# Minibinder variants against a DUF1330 domain-containing protein

The target is a DUF1330 domain-containing protein from Haliea sp. SAOS-164.

Target sequence: MRWPPGRDWWFNNMREKCQFLTAVQSNVPYVTERYPEARMTAYVIVDNDVIDPEPYREYLRLITPTVERYGGRYLVRAGRIHLHDTDWAPGRMVVIAFDDAAAARRWVEAEDVAPIHAMRRRHAHSRLVVIEGVDVAGDEPGVEGAA

Starting binder sequence: PPPTIEQLEAALEEFDAANEFVFAILLAAAANPGSITPGEREDLYRYYRYVRRMRRELYRMLAAARQ

In silico complex, binder last:
Amino acid sequence: MRWPPGRDWWFNNMREKCQFLTAVQSNVPYVTERYPEARMTAYVIVDNDVIDPEPYREYLRLITPTVERYGGRYLVRAGRIHLHDTDWAPGRMVVIAFDDAAAARRWVEAEDVAPIHAMRRRHAHSRLVVIEGVDVAGDEPGVEGAA
Amino acid sequence: PPPTIEQLEAALEEFDAANEFVFAILLAAAANPGSITPGEREDLYRYYRYVRRMRRELYRMLAAARQ
Repeated sequence: MRWPPGRDWWFNNMREKCQFLTAVQSNVPYVTERYPEARMTAYVIVDNDVIDPEPYREYLRLITPTVERYGGRYLVRAGRIHLHDTDWAPGRMVVIAFDDAAAARRWVEAEDVAPIHAMRRRHAHSRLVVIEGVDVAGDEPGVEGAA
Repeated sequence: PPPTIEQLEAALEEFDAANEFVFAILLAAAANPGSITPGEREDLYRYYRYVRRMRRELYRMLAAARQ
């Protein structure tokens, strides 16, 4: 079976047609954010199948500083997929760690962030959950959430 | 003959890379208005839609092959 062309074909055949490509090739920023010890209690997990990359860029510019402002840390941001064992096509996967579910919800539900979340939903088929991690509450006595 | 799981995984890795590449170009174009012509933009979006379609198709084929 002959497969349709992939990235290498496009890169080798289209590069000469777009003057802009030579400026882009090595301009992808990388973010190294080590996963903290398993003390993070809640995660925002987002699957973004981006429809319109151009206006989606503005969403990325606006949303990025809000994450740190609300105490979040990116653990995954459109990372490369190493195993494709699923019956859906994951888009750009995002994982953001927060100290607890309340902090994550404050970010998701913040009035000043709401218009930015709306931009995400407009330009991507987006699925978002807030989910609790395995290390809930600190190790210190008396800090368990059951109190 | 039908493609193997290994061939489908390899194809998905290729289309994942293509998706990232076109996405990055379009983001760079958004950051630099007028950097690409309307024709170039049309070609990039046509290819981007094709890559997204192929990724969905390959995921379906892979899921079927693993049953």

All structures and binding effects described here are computational predictions, and none has been measured.

## 1. Y59I

Y59I changes a tyrosine in the binder's second helix. The starting design cannot be placed reliably on the target, so Tyr59 has no assignable contacts. The variant outperforms it in silico by a wide margin and becomes the running best. Ile59 rests against target His84, Asp87 and Ala89, suggesting that a compact, branched hydrocarbon fits this loop better than a long phenol side chain.

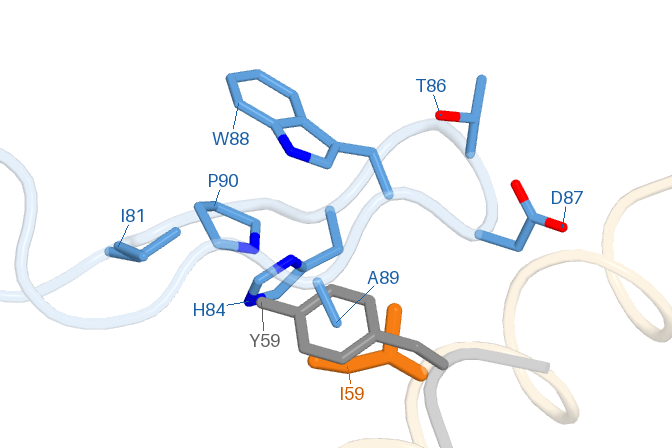
Y59I beside target His84, Asp87 and Ala89, with the old side chain gray, the new one orange and target residues blue. Throughout, dashed lines are the polar contacts of just the one model drawn; only those that persist from model to model count as bonds in the text.

## 2. R56K

Binder Arg56, on the second helix, only grazes target Asp49 and Ala89. R56K is predicted to be tolerated, with no real gain, and is not kept. Lys56 forms a salt bridge with Asp49 and lies against Ala89. These closer contacts do not explain the unchanged result.

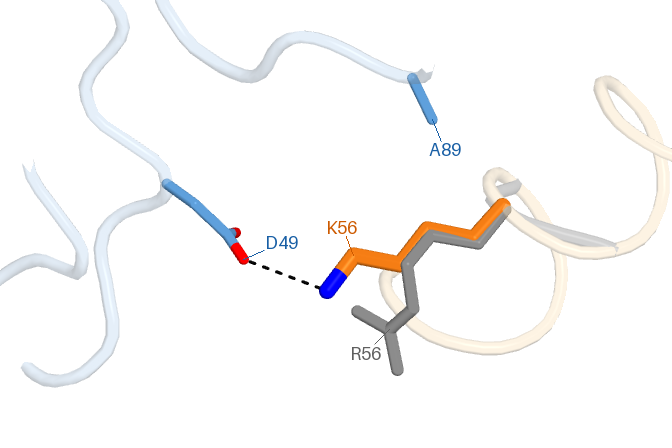
R56K with target Asp49 and Ala89.

## 3. L26Q/R41H/R60Y

Binder Leu26, on the first helix, leans on target Pro53 and Glu54. On the second helix, Arg41 lies along target Glu54 and pairs with its charge, while Arg60 brushes target Asp87. The variant is far inferior by the score and is dropped. Its placement becomes uncertain. Making Leu26 polar and removing the Arg41 salt bridge are both plausible causes, but the three substitutions cannot be separated.

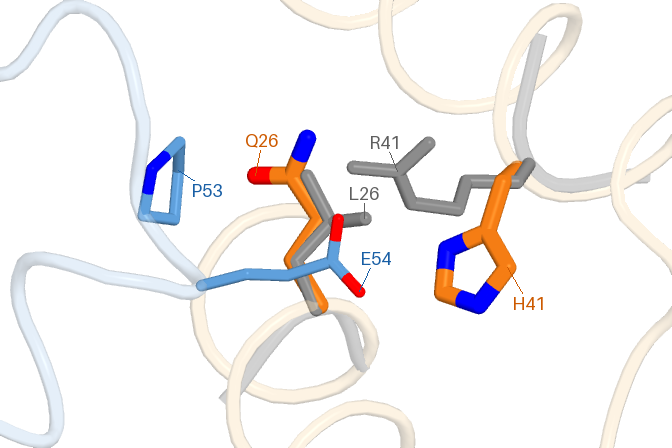
L26Q and R41H with target Pro53 and Glu54, the variant overlaid on the earlier pose.

## 4. L27W/Y45F/R52Q

Binder Leu27 contacts target Pro53 and Arg57. Binder Tyr45 covers target Pro53 and Glu54, hydrogen bonding to both the backbone and side chain of Glu54, and binder Arg52 forms a salt bridge with target Asp49. The combination is predicted to be severely damaging and is discarded. No dependable binding mode remains. Tryptophan may crowd the target, phenylalanine lacks the hydroxyl and glutamine lacks the charge; any of these could contribute.

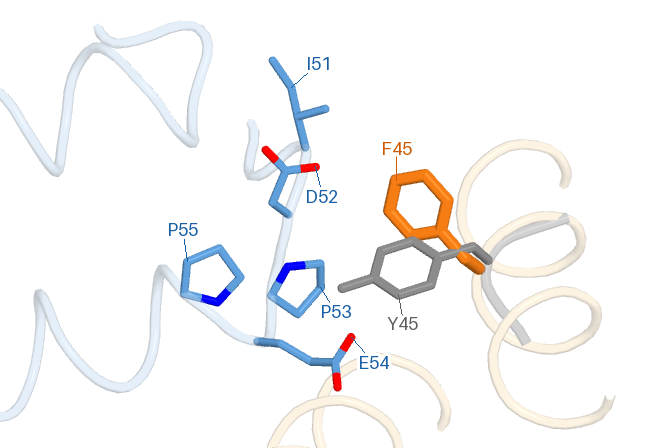
Y45F with target residues Ile51 through Pro55, the variant overlaid on the earlier pose.

## 5. A30Y

Binder Ala30, on the first helix, sits against target Glu54 and Arg57. With A30Y the design underperforms badly in silico, so the running best stands. Tyr30 retains both contacts and adds a hydrogen bond to target Glu58, but binder Ala31 loses touch with target Arg57. The ring probably props the two helices apart, costing more than the new bond returns.

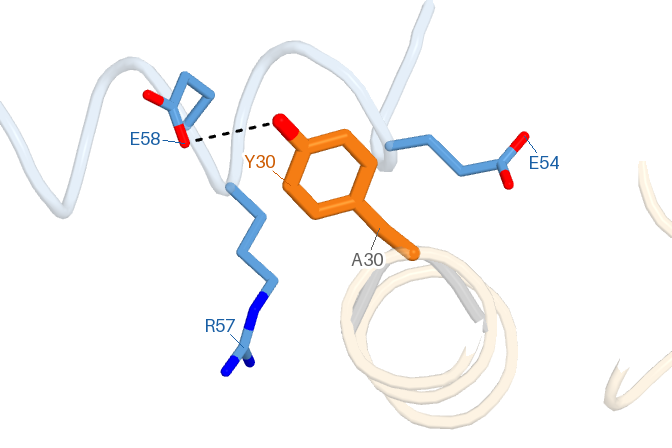
A30Y with target Glu54, Arg57 and Glu58.

## 6. A30G

A30G removes the methyl group with which binder Ala30 meets target Glu54 and Arg57. This variant is superior by the score and becomes the running best. Gly30 hardly reaches either residue, but its neighbors rearrange. Binder Leu27 trades target Pro53 for Tyr56 and Leu60, and binder Ala29 picks up the contact with target Glu54 that binder Leu26 gives up. Less bulk apparently lets the helix settle so that Leu27 reaches a hydrophobic patch.

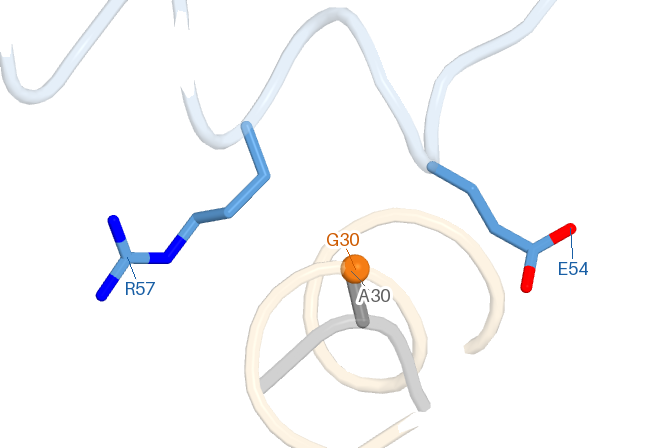
A30G with target Glu54 and Arg57.

## 7. R41I

R41I replaces the binder arginine that lies along target Glu54 and forms a salt bridge with it. The substitution is predicted to be highly damaging and is not retained. Ile41 makes only slight contact with Glu54, and binder Ala29 and Tyr45 lose their contacts with it, including the Tyr45 hydrogen bond to its side chain. Binder Ala28 gains a contact with target Leu21. The long, positive arginine likely holds Glu54 where other binder residues can engage it.

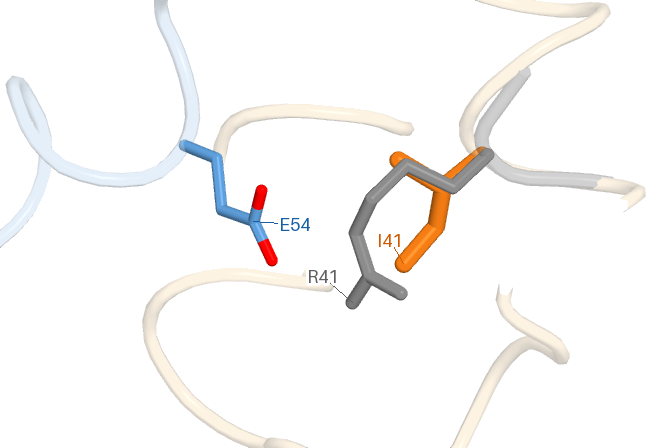
R41I with target Glu54.

## 8. A17K

Binder Ala17, on the first helix, has no persistent contact with the target. A17K performs about equally in silico, and alanine stays. Lys17 finds no lasting partner either, which probably explains why the added charge matters so little.

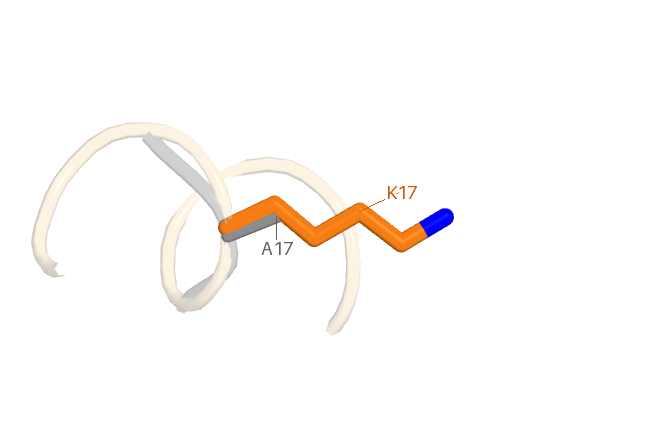
A17K, with no target residue close enough to be drawn.

## 9. E13D/R60K

Binder Glu13 skims target Arg80, and binder Arg60 is in marginal contact with target Asp87. The pair of substitutions is predicted to be tolerated but offers no advantage, and is not carried forward. Asp13 and Lys60 keep the same faint contacts. Both charges are preserved, so a modest shortening seems to matter little at these positions.

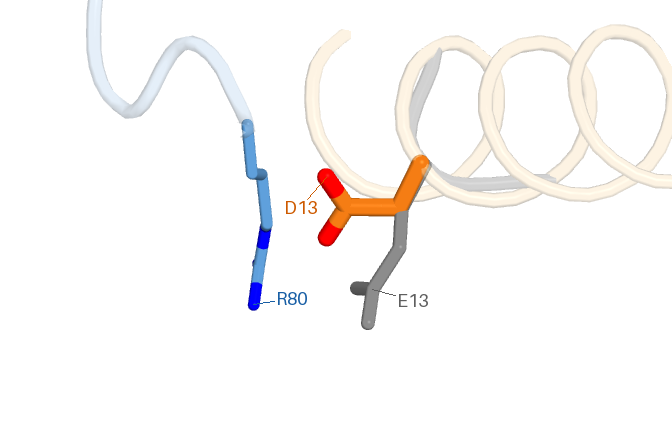
E13D with target Arg80.

## 10. R66F

Near the end of the second helix, binder Arg66 donates a hydrogen bond to the backbone of target His84. R66F is markedly inferior by the score and is rejected. The binder no longer has a well-defined position on the target. Phenylalanine's side chain cannot donate that bond, which may be needed to secure this end of the helix.

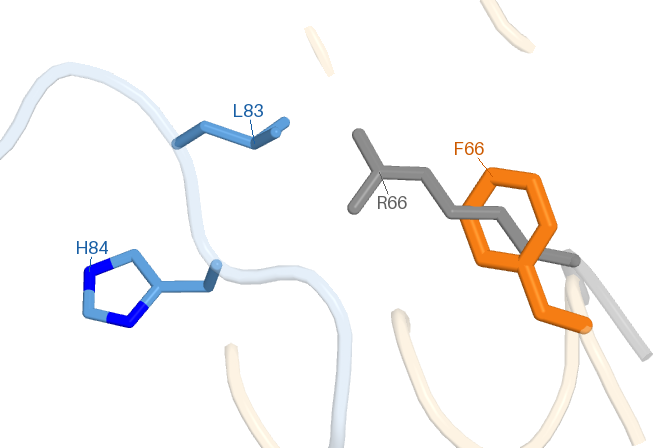
R66F with target Leu83 and His84, the variant overlaid on the earlier pose.

## 11. R55K/R56F/R60I

Three arginines on the binder's second helix change. Arg55 hydrogen bonds to the backbone of target Pro90, Arg56 grazes target Asp49 and Ala89, and Arg60 grazes target Asp87. The variant falls far below the running best in silico and is dropped. The binder moves: Lys55 has no stable contact, Phe56 lies against Ala89 and Ile60 remains at the fringe of Asp87. The lost backbone bond may be responsible, as may the removal of two positive charges near target aspartates.

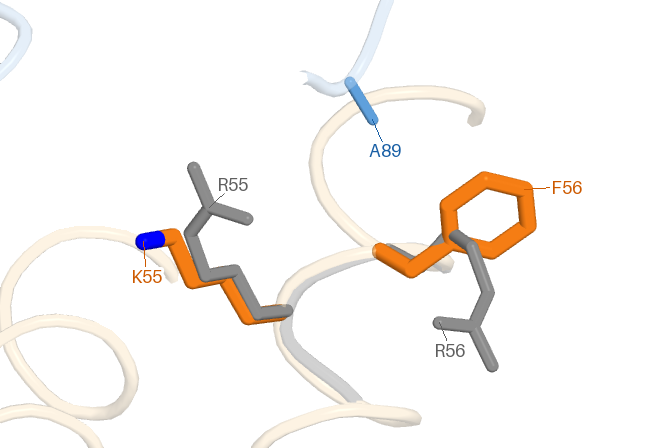
R55K and R56F with target Ala89.

## 12. E20Y

Binder Glu20, on the first helix, forms a salt bridge with target Arg92. E20Y is predicted to be very damaging, so glutamate stays. Tyr20 makes no consistent contact. Elsewhere, binder Ile25 gains target Trp10 and binder Tyr45 loses target Asp52. The likeliest cause is the missing charge pair, which a neutral ring cannot supply.

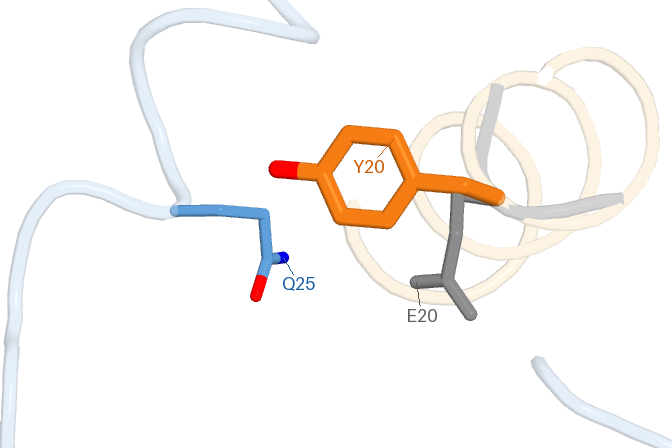
E20Y with target Gln25.

## 13. L12I/Y48D

Binder Leu12 lightly touches target His84, while binder Tyr48 rests on target Pro53 and hydrogen bonds to the backbone of target Val50. The variant underperforms heavily in silico and is set aside. It cannot be positioned with confidence. Y48D is the stronger suspect, since it removes a ring and a hydrogen-bond donor and puts negative charge near an acidic stretch of the target, but L12I cannot be excluded.

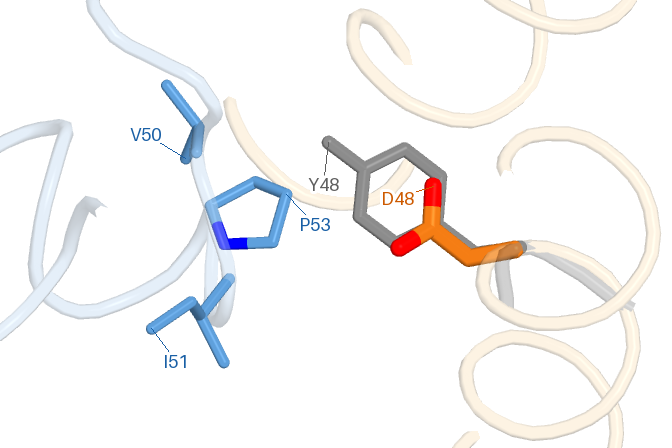
Y48D with target Val50, Ile51 and Pro53, the variant overlaid on the earlier pose.

## 14. P38D/R52K

Both positions are on the binder's second helix, where Pro38 has no regular target contact and Arg52 pairs with target Asp49. Together the substitutions are predicted to be advantageous, and the variant becomes the running best. The binder repositions, with Lys52 keeping the salt bridge and adding a hydrogen bond to the backbone of target Val50. Asp38 stays clear of the target. The extra bond could explain the gain, though aspartate may also stabilize the start of the helix.

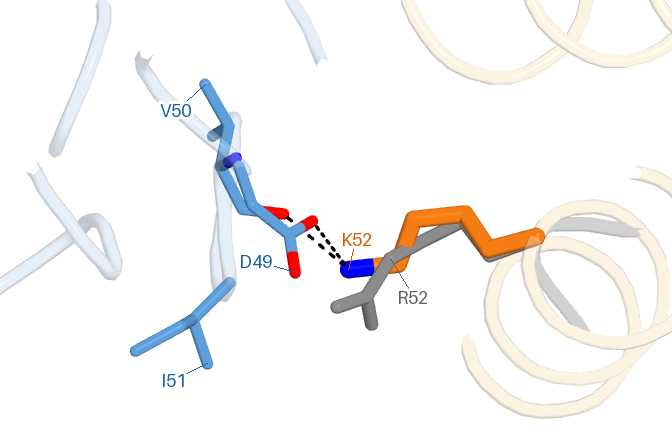
R52K with target Asp49, Val50 and Ile51.

## 15. A31G/M54R/A64E

Binder Ala31 contacts target Arg57, binder Met54 contacts target Trp3, and binder Ala64 has no lasting partner. The variant outperforms the running best in silico and takes its place. The binding mode shifts: Gly31 only just reaches Arg57, neither Arg54 nor Glu64 holds a target contact, and binder Tyr47 loses target Trp10. These losses do not explain the improvement. Reduced bulk at position 31 might help the helix settle, but no substitution can be credited individually.

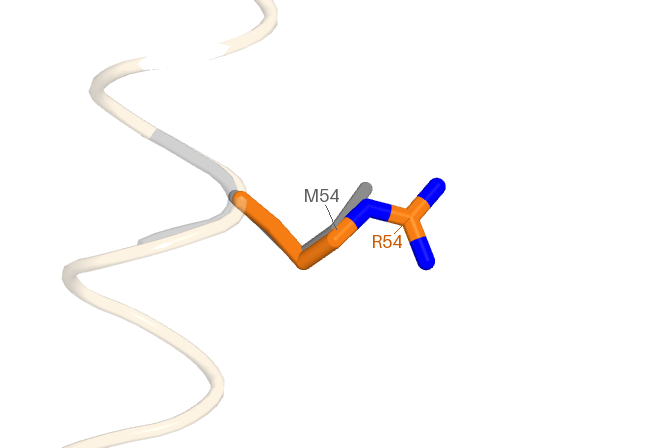
M54R, with no target residue close enough to be drawn.

## 16. G30A

Binder Gly30 has only glancing contact with target Glu54 and Arg57, and G30A restores the original methyl group. By the score the variant is greatly inferior, and glycine is retained. Ala30 presses against both residues. Binder Leu26 regains target Glu54, and binder Leu27 returns to target Pro53 and adds a backbone hydrogen bond to Arg57. However, Leu27 leaves target Tyr56 and Leu60, and binder Ala29 leaves Glu54. This reversal of variant 6 supports the idea that even a methyl keeps the helix from its preferred seating.

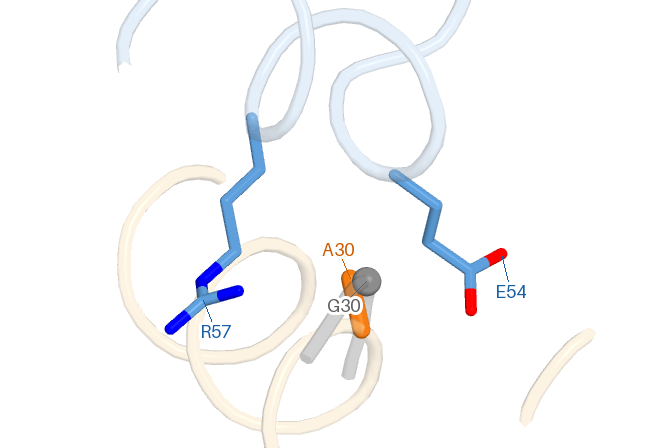
G30A with target Glu54 and Arg57.

## 17. Y45L/R46M/R49Y

Binder Tyr45 spans target Asp52, Pro53 and Glu54, with hydrogen bonds to the Glu54 backbone and side chain. Binder Arg46 and Arg49 have no persistent contacts. The set is predicted to be strongly damaging and is not adopted. No reliable placement emerges. Losing the tyrosine is the most plausible cause, although removing two positive charges may also contribute.

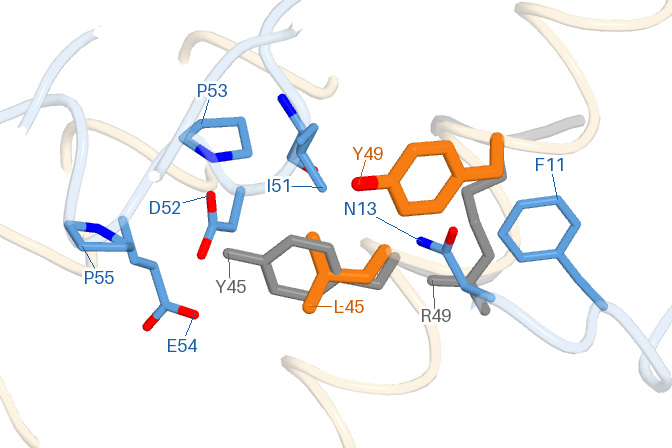
Y45L and R49Y with target Phe11, Asn13 and Ile51 through Pro55, the variant overlaid on the earlier pose.

## The resulting design

The best design overall is variant 15, which carries A30G/A31G/P38D/R52K/M54R/Y59I/A64E. It is far superior to the starting design by the score, and its interface is predicted with confidence.

Final binder sequence: PPPTIEQLEAALEEFDAANEFVFAILLAAGGNPGSITDGEREDLYRYYRYVKRRRRELIRMLAEARQ

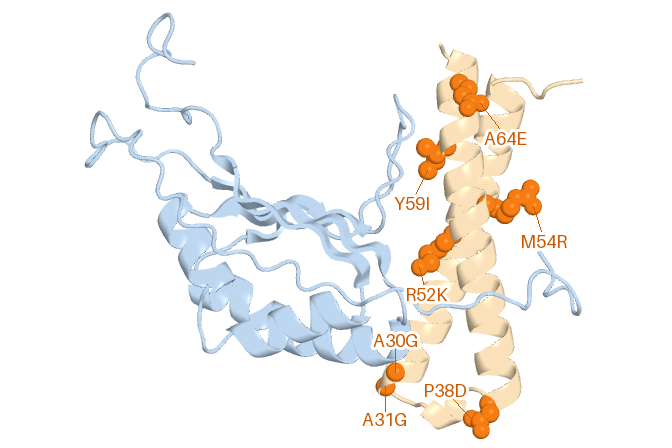
The whole final complex, with the target pale blue, the binder pale orange and side chains that differ from the start as orange spheres.

## What the target wants from a binder

The predictions favor a close fit around the target's Val50 to Leu60 segment. Binder Phe23, Leu26 and Leu27 provide hydrophobic cover for target Val50, Pro53, Tyr56 and Leu60, with glycine at position 30 apparently making room. Target Glu54 is best served by a long, positive side chain at binder position 41. Tyrosines at binder positions 45 and 48 combine ring contacts with hydrogen bonds, though both were replaced only alongside other substitutions.

Around this core, the models favor complementary charges: binder Glu20 with target Arg92, Lys52 with target Asp49, and Glu13, where aspartate was also tolerated, with target Arg80. Along the target's His84 to Pro90 loop, they favor compact nonpolar residues at binder positions 59 and 63, flanked by Arg55 and Arg66 as donors to the target backbone.

The predictions argue against added bulk at binder position 30, a return to tyrosine at 59, and uncharged, hydrophobic replacements at 20, 41 or 66. Positions 17, 56 and 60 appear to accept lysine without benefit. An added contact is a poor guide on its own, since both Tyr30 and Ala30 touch the target more than glycine does and fare worse in silico.